# Tuning a minibinder against a Rieske domain-containing protein

The target was a Rieske domain-containing protein from Pseudomonadota, possibly one domain of a longer chain. The binding site spanned several strands, their adjoining loops and a short stretch of helix.

Target sequence: MSRVEAQTMAFDPPEASPGPWIDIGAAEDLPPGTMQRYESEGQRILIANIDGTPFAVDDTCTHEDASLYMGALQGDKVKCPLHGSRFCLRDGRALDEPAEIDLVCYPARFQNSRVEIVLTPRLD

Starting binder, 75 residues: SREVREIIEALAAYAEEHGVPQAAQVVDIMEEAHREGVSKRMFGYMFQDQMEMLVEEYGSEQLREIYRRLLALLQ

Here is the predicted structure of the unmutated complex.
């Protein structure tokens, strides 16, 4: 990171997120190894604190309509409560059958002791 | 069901007594599942992995007893 960061100082900062940061709660309410669910206007997002870093993905398992918030957080993976498919929370990747479709990921950060997310998906 | 309620209450007492946020989160999820009317068997399936992880992480006999009650729901 540090060497690469120095080599890229001539560029603009990393591309800004496609939309505004939404304050979804206090950072102290999302300690490491826990999850929260954010829901607005029919959109549900799972936010997890993995070793001090927040990650946000769609809350709906891509195989079934199960809420992943209701499943088990196992390190940086979440396990669907109905069929046990796991997803990597860092990049949304489906890891186990029967799930075959990756989760949509969203920008997430801790800022000023708040958890903030962008409701528009991260672009790959 | 009374068995589900007792499990939730026992885990809530553990979480408050020991200040374990991971356990408190499982309680919140259990409350939602109970409120949504999931069956005892489904409740057991939904929380088996989470309780196993808590037992492995904290090693408490209190947690092991709660886990045994949860497994009993599965028959």
């Amino acid at each position: 990171m540090s060497r690469v960061e120095a080599q890229t100082m001539a560029f603009d900062p990393p591309e800004a997120s496609p939309g505004p940061w939404i304050d979804i709660g206090a950072a102290e309410d999302l300690p490491p190894g826990t999850m929260q669910r954010y829901e607005s206007e029919g959109q549900r997002i799972l936010i997890a604190n993995i070793d001090g870093t927040p990650f946000a993905v769609d809350d709906t398992c891509t195989h079934e309509d199960a809420s992943l918030y209701m499943g088990a957080l196992q390190g940086d993976k979440v396990k669907c409560p109905l069929h046990g498919s796991r997803f990597c929370l860092r990049d949304g990747r489906a890891l186990d059958e029967p799930a075959e479709i990756d989760l949509v990921c969203y920008p997430a950060r801790f800022q000023n002791s708040r958890v903030e997310i962008v409701l528009t998906p991260r672009l790959d | 069901s009374r068995e589900v309620r007792e499990i939730i209450e026992a885990l809530a007492a553990y979480a408050e007594e020991h200040g374990v946020p991971q356990a408190a989160q499982v309680v919140d999820i259990m409350e939602e599942a109970h409120r949504e009317g999931v069956s005892k068997r489904m409740f057991g399936y939904m929380f088996q992995d989470q309780m196993e992880m808590l037992v492995e992480e904290y090693g408490s006999e209190q947690l092991r007893e709660i886990y045994r009650r949860l497994l009993a729901l599965l028959q």

All structures and outcomes here were computed rather than measured, so each statement about binding is a prediction from a modeled interface.

The binder's second helix ran past target P31, P32, T34 and M35 toward Y69 and M70, while its third helix met target M70, G71, A72 and Q74. Salt bridges joined binder E32 to target R37 and binder D49 to target K79. Each variant was made from the running best, initially this starting binder.

## Q to N at position 25

Binder Q25, on the second helix, lay against target T34 and M35 and hydrogen-bonded to the M35 backbone. With asparagine, predicted affinity rose, and the change was kept. N25 retained the bond and the T34 contact, while binder Q22 gained contact with target G33. The shorter amide may have let the helix sit closer.

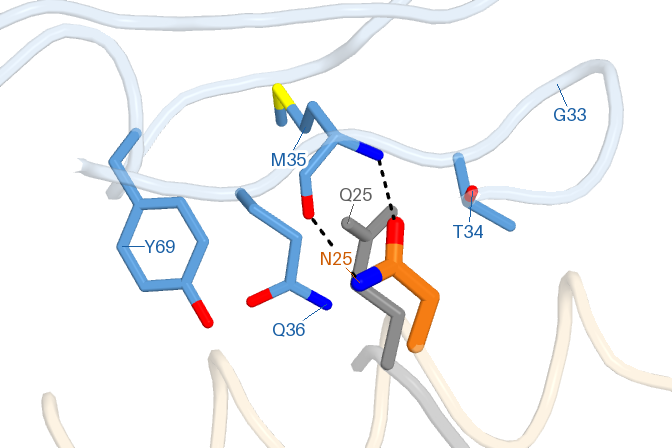
Q to N at position 25, with the old side chain gray, the new one orange, and target G33, T34 and M35 blue. The close-ups each come from a single predicted structure, whose polar contacts are dashed; only those that persist from model to model count as bonds in the text.

## N to F at position 25

Binder N25 touched target T34 and bonded to the M35 backbone. The modeled interface after the change to phenylalanine was far less stable. F25 rested on T34 and M35, but its ring could not supply the hydrogen bond, a likely cause of the loss.

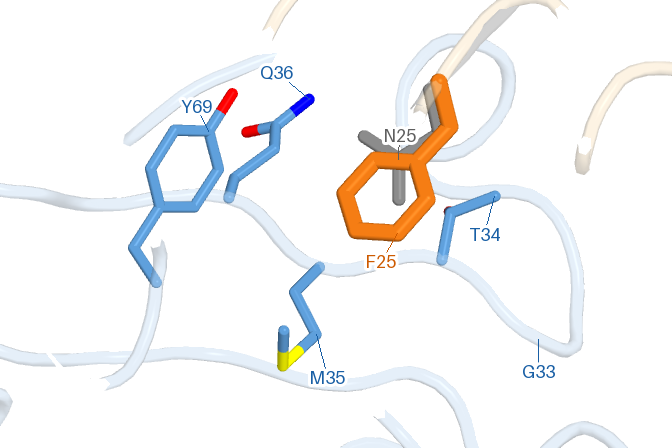
N to F at position 25, beside target T34 and M35.

## I to R at position 29

Binder I29 sat against target Y69 and M70. The arginine variant was predicted to gain affinity and became the running best. R29 touched target M35 and Y69 and bonded to the backbones of Y69 and G71, probably because its guanidinium group could donate to several carbonyls. Binder M42 also reached target L82, and binder M53 reached target L73.

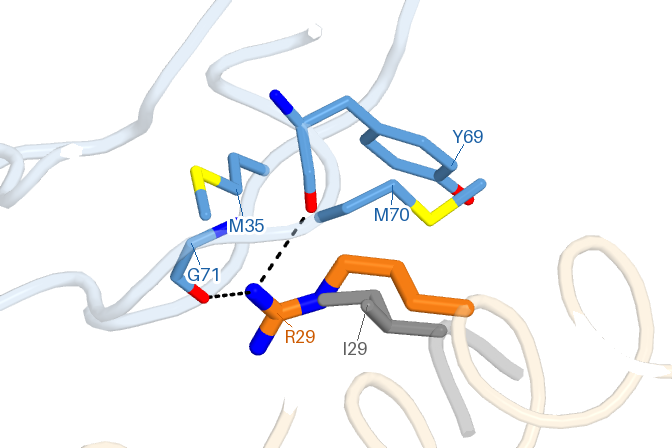
I to R at position 29, among target M35, Y69, M70 and G71.

## E to W at position 32

Binder E32 paired with target R37 and leaned on M70. The binder bearing tryptophan was expected to engage about as tightly as the running best, so glutamate stayed. W32 covered target R37, Y69 and M70, and binder F47 met M70, perhaps offsetting the lost salt bridge.

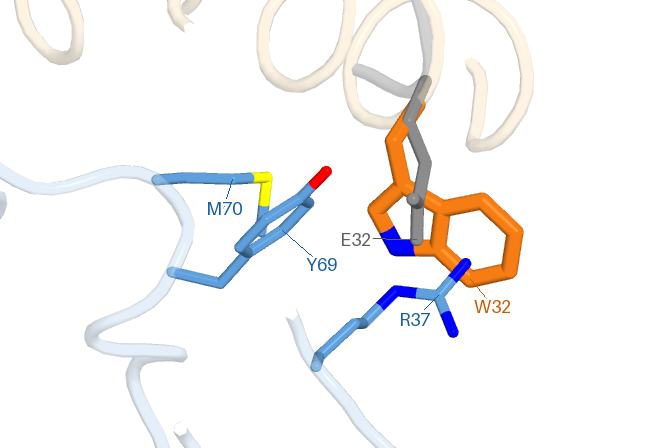
E to W at position 32, near target R37, Y69 and M70.

## R to V at position 29

Binder R29 held the backbones of target Y69 and G71. With valine, predicted affinity fell sharply. V29 touched Y69 and M70 but made neither bond, and contacts along the binder's third helix shifted. Nonpolar contact apparently could not replace arginine's polar reach.

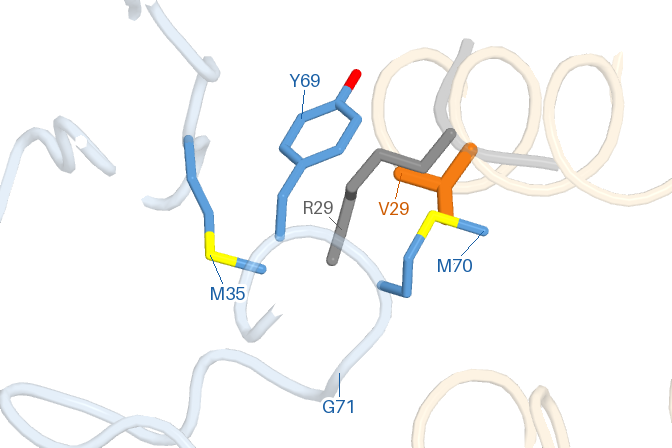
R to V at position 29, with target Y69, M70 and G71.

## Q to H at position 50

Binder Q50, on the third helix, touched target A72 and by now bonded to the L73 backbone. The modeled interface with histidine was about as stable as before, and the change was not kept. H50 bonded to the backbones of target M70, G71 and A72, but the binder lost contacts with target M35, P81 and L82, possibly an even trade.

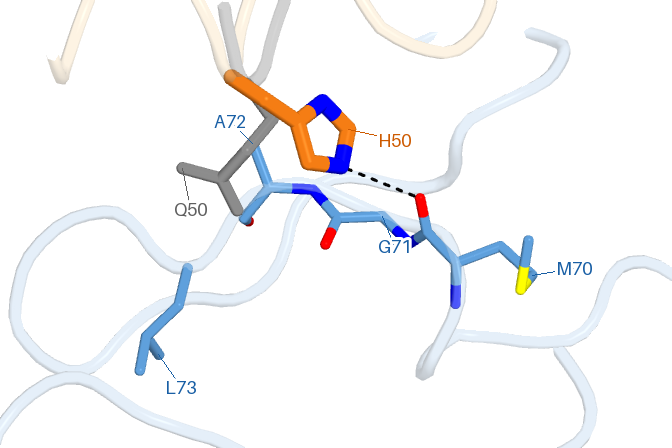
Q to H at position 50, along target M70 through L73.

## Q to F at position 50

Phenylalanine next replaced binder Q50 beside target A72 and L73. This variant was predicted to lose much of its affinity. It could not be placed reliably on the target, so no contacts explained the result.

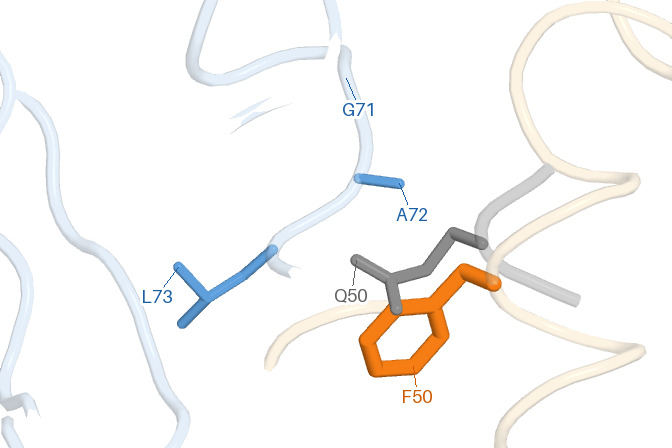
Q to F at position 50, near target G71, A72 and L73.

## Q to Y at position 50

Tyrosine then replaced the same glutamine, partner of the target L73 backbone. The binder bearing it was expected to engage far less tightly than the running best. Its placement was also uncertain; six-membered rings may have been too bulky where histidine fitted.

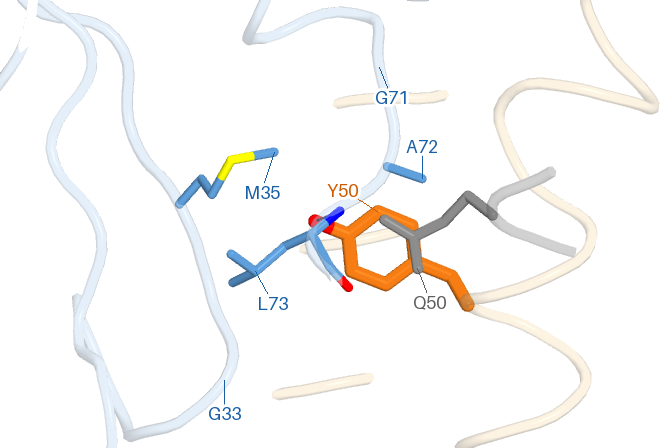
Q to Y at position 50, with target M35, G71, A72 and L73.

## R to W at position 29

Binder R29 lay against target M35 and Y69 while making its backbone bonds. With tryptophan, predicted affinity dropped steeply. No trustworthy arrangement emerged, though a rigid indole would plausibly struggle to follow arginine's path.

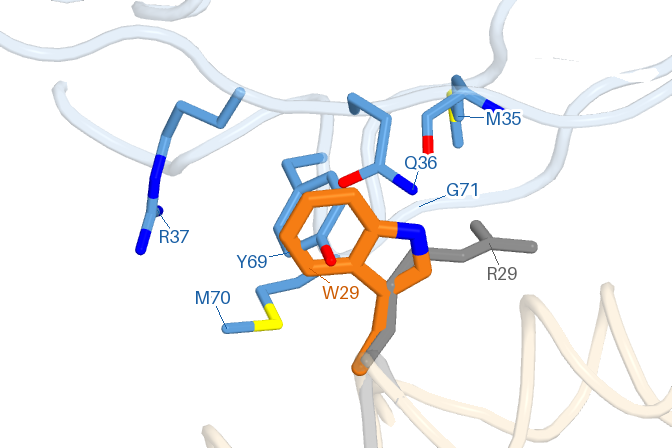
R to W at position 29, laid onto the earlier design's pose beside target M35, Y69, M70 and G71.

## N to M at position 25 and M to L at position 53

Binder N25 bonded to the target M35 backbone, and binder M53 touched target L73 and Q74. The modeled interface after both changes was far less stable. M25 touched target T34 and M35 without the bond, and L53 kept only Q74. The missing bond echoed F25, but either change could have contributed.

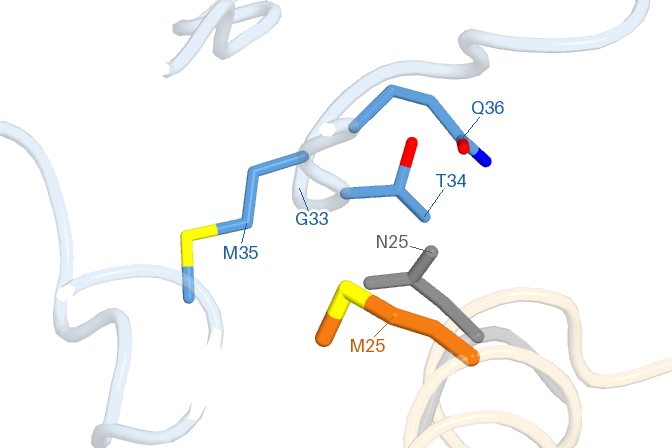
N to M at position 25, along target G33 through Q36.

## D to P at position 28 and Q to N at position 50

Binder D28 only grazed target Y69, while binder Q50 met target A72 and the L73 backbone. The double variant was predicted to gain affinity, and both changes were carried forward. P28 remained peripheral, N50 kept A72 and bonded to the target G71 backbone, and binder Y45 replaced M42 against target L82, adding a backbone bond. The helices may have resettled, but neither change could be credited alone.

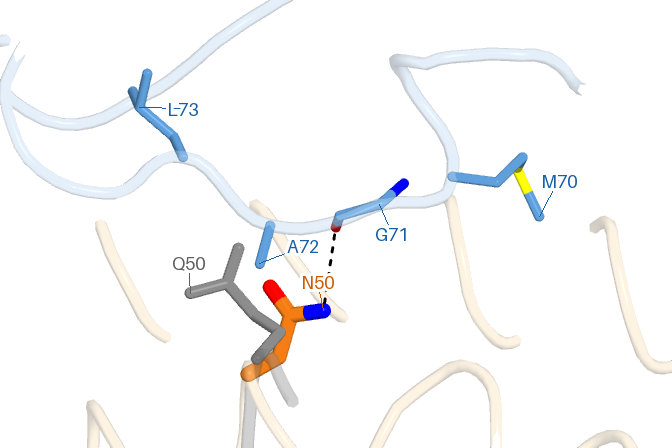
Q to N at position 50, beside target M70 through L73.

## N to H at position 25

Binder N25 still met target T34 and the M35 backbone. The binder bearing histidine was expected to engage less tightly than the running best. H25 preserved both interactions, so the contacts left the decline unexplained.

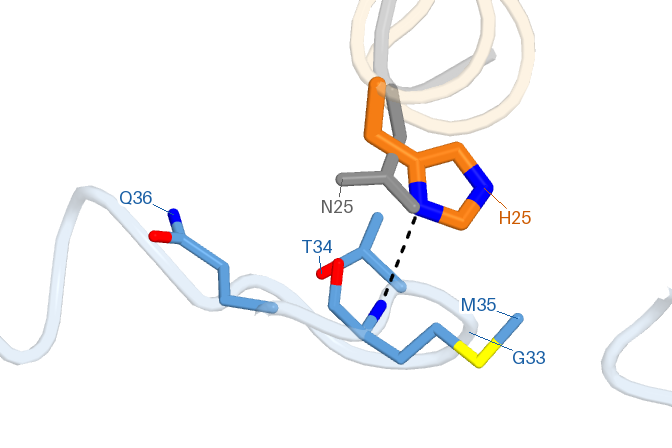
N to H at position 25, near target T34 and M35.

## E to K at position 32

Binder E32 formed its salt bridge with target R37 and touched M70. With lysine, predicted affinity fell greatly. K32 kept M70 but put a positive charge beside R37, making repulsion a likely cause. Binder Y45 also left target L82.

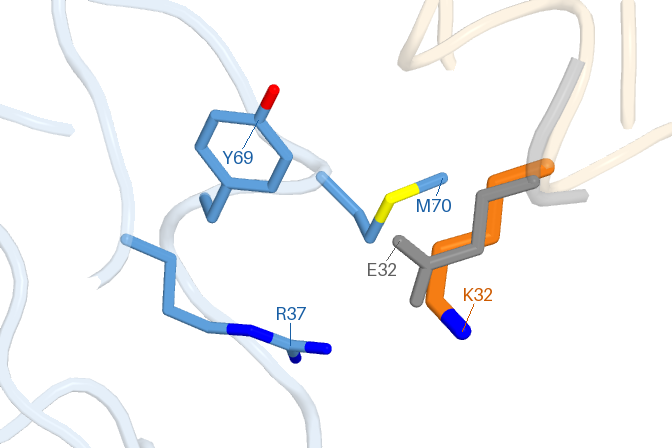
E to K at position 32, with target R37, Y69 and M70.

## M to S at position 46

Binder M46 rested on target M70. The modeled interface with serine was less stable. S46 merely brushed target M70 and P81, and binder Y45 lost target L82. The small polar side chain probably left M70 poorly covered.

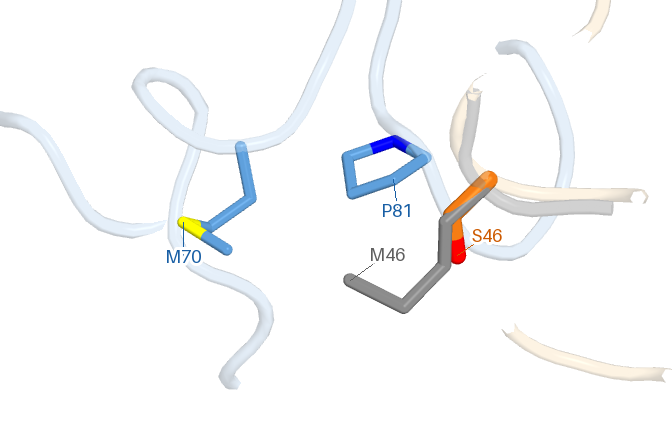
M to S at position 46, near target M70 and P81.

## Q to P at position 22 and R to A at position 29

Binder Q22 bonded to the backbone of target P32, and binder R29 to those of target Y69 and G71. This variant was predicted to lose affinity heavily. P22 skimmed target G33 and T34, while A29 touched Y69 and M70. Losing the bonds probably mattered, though each change's share was unknown.

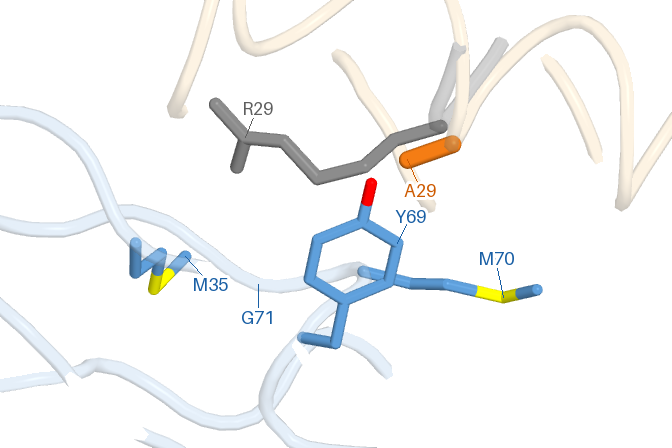
R to A at position 29, beside target Y69, M70 and G71.

## F to W at position 47

Binder F47 scarcely reached target M70. The binder bearing tryptophan was expected to engage about as tightly as the running best, and phenylalanine stayed. W47 settled against M70, but binder R29 lost that contact and binder Y45 lost target L82, perhaps canceling the gain.

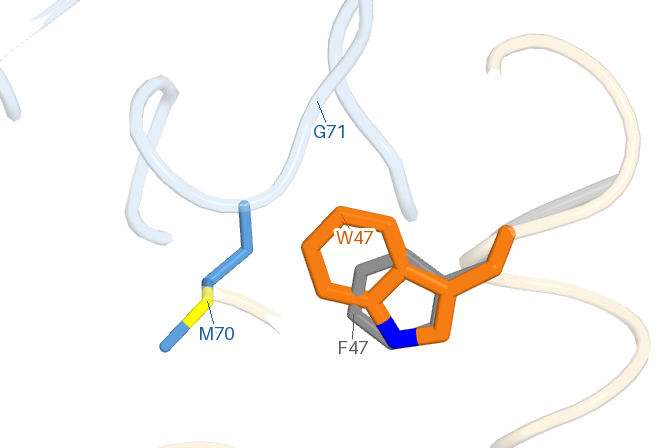
F to W at position 47, with target M70 and G71.

## Y to W at position 45

Binder Y45 touched target L82 and bonded to its backbone. With tryptophan, predicted affinity stayed about level, and tyrosine was retained. W45 bonded to the target P81 backbone instead, suggesting that this loop accepted alternative contacts.

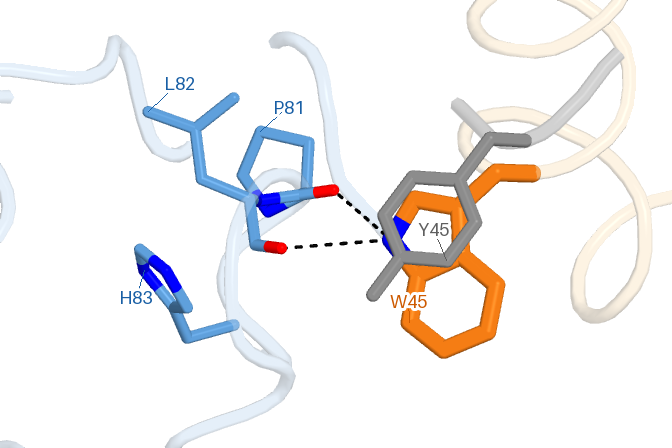
Y to W at position 45, beside target P81, L82 and H83.

## E to W at position 32, alongside P28 and N50

Tryptophan again replaced binder E32, the partner of target R37 and M70. This time the modeled interface was far less stable. W32 touched only M70, and binder Y45 lost target L82. In this background the ring missed target R37 and Y69, apparently leaving the lost salt bridge uncompensated.

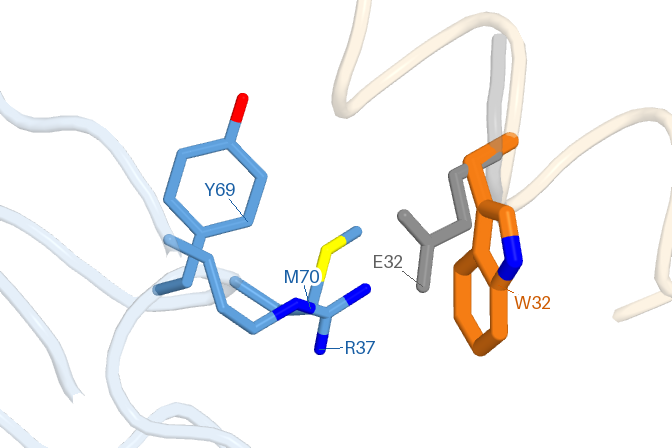
E to W at position 32, beside target R37, Y69 and M70.

## R to K at position 29 and Y to D at position 45

Binder R29 bonded to the backbones of target Y69 and G71, and binder Y45 to that of target L82. The double variant was predicted to lose affinity. K29 kept the bond to Y69 but not G71, and D45 made no lasting contact. Either loss could have been responsible.

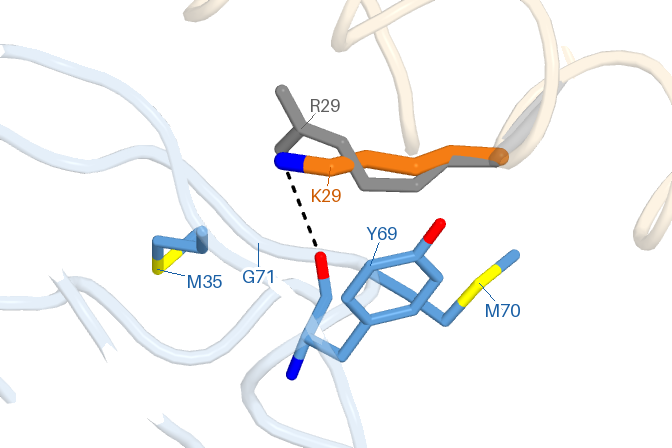
R to K at position 29, near target Y69, M70 and G71.

## The final design

The best design carried Q to N at position 25, D to P at position 28, I to R at position 29 and Q to N at position 50. Its predicted binding was far better than the starting binder's, and its interface was modeled with confidence.

Final sequence: SREVREIIEALAAYAEEHGVPQAANVVPRMEEAHREGVSKRMFGYMFQDNMEMLVEEYGSEQLREIYRRLLALLQ

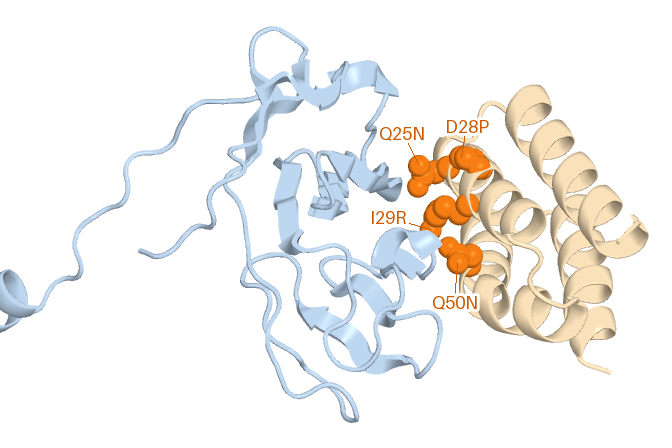
The final complex, with the target pale blue, the binder pale orange and side chains that differ from the start as orange spheres.

## What this target wants from a binder

The predictions favored side chains that hydrogen-bonded to the target's exposed backbone. Binder position 25 did best with a short amide facing target M35, and position 29 with arginine reaching target Y69 and G71. Position 50 accommodated asparagine, glutamine or histidine beside target A72.

Around those bonds, the models favored glutamate at position 32 opposite target R37 and methionine at position 46 against target M70, while position 45 accepted tyrosine or tryptophan. Binder P21, Q22, D49 and M53 completed the interface, though none was changed alone.

The predictions argued against nonpolar replacements at positions 25 and 29, histidine at 25, phenylalanine or tyrosine at 50, serine at 46 and a positive charge at 32. Tryptophan at 32 was tolerated in only one background, leaving glutamate the safer partner for target R37.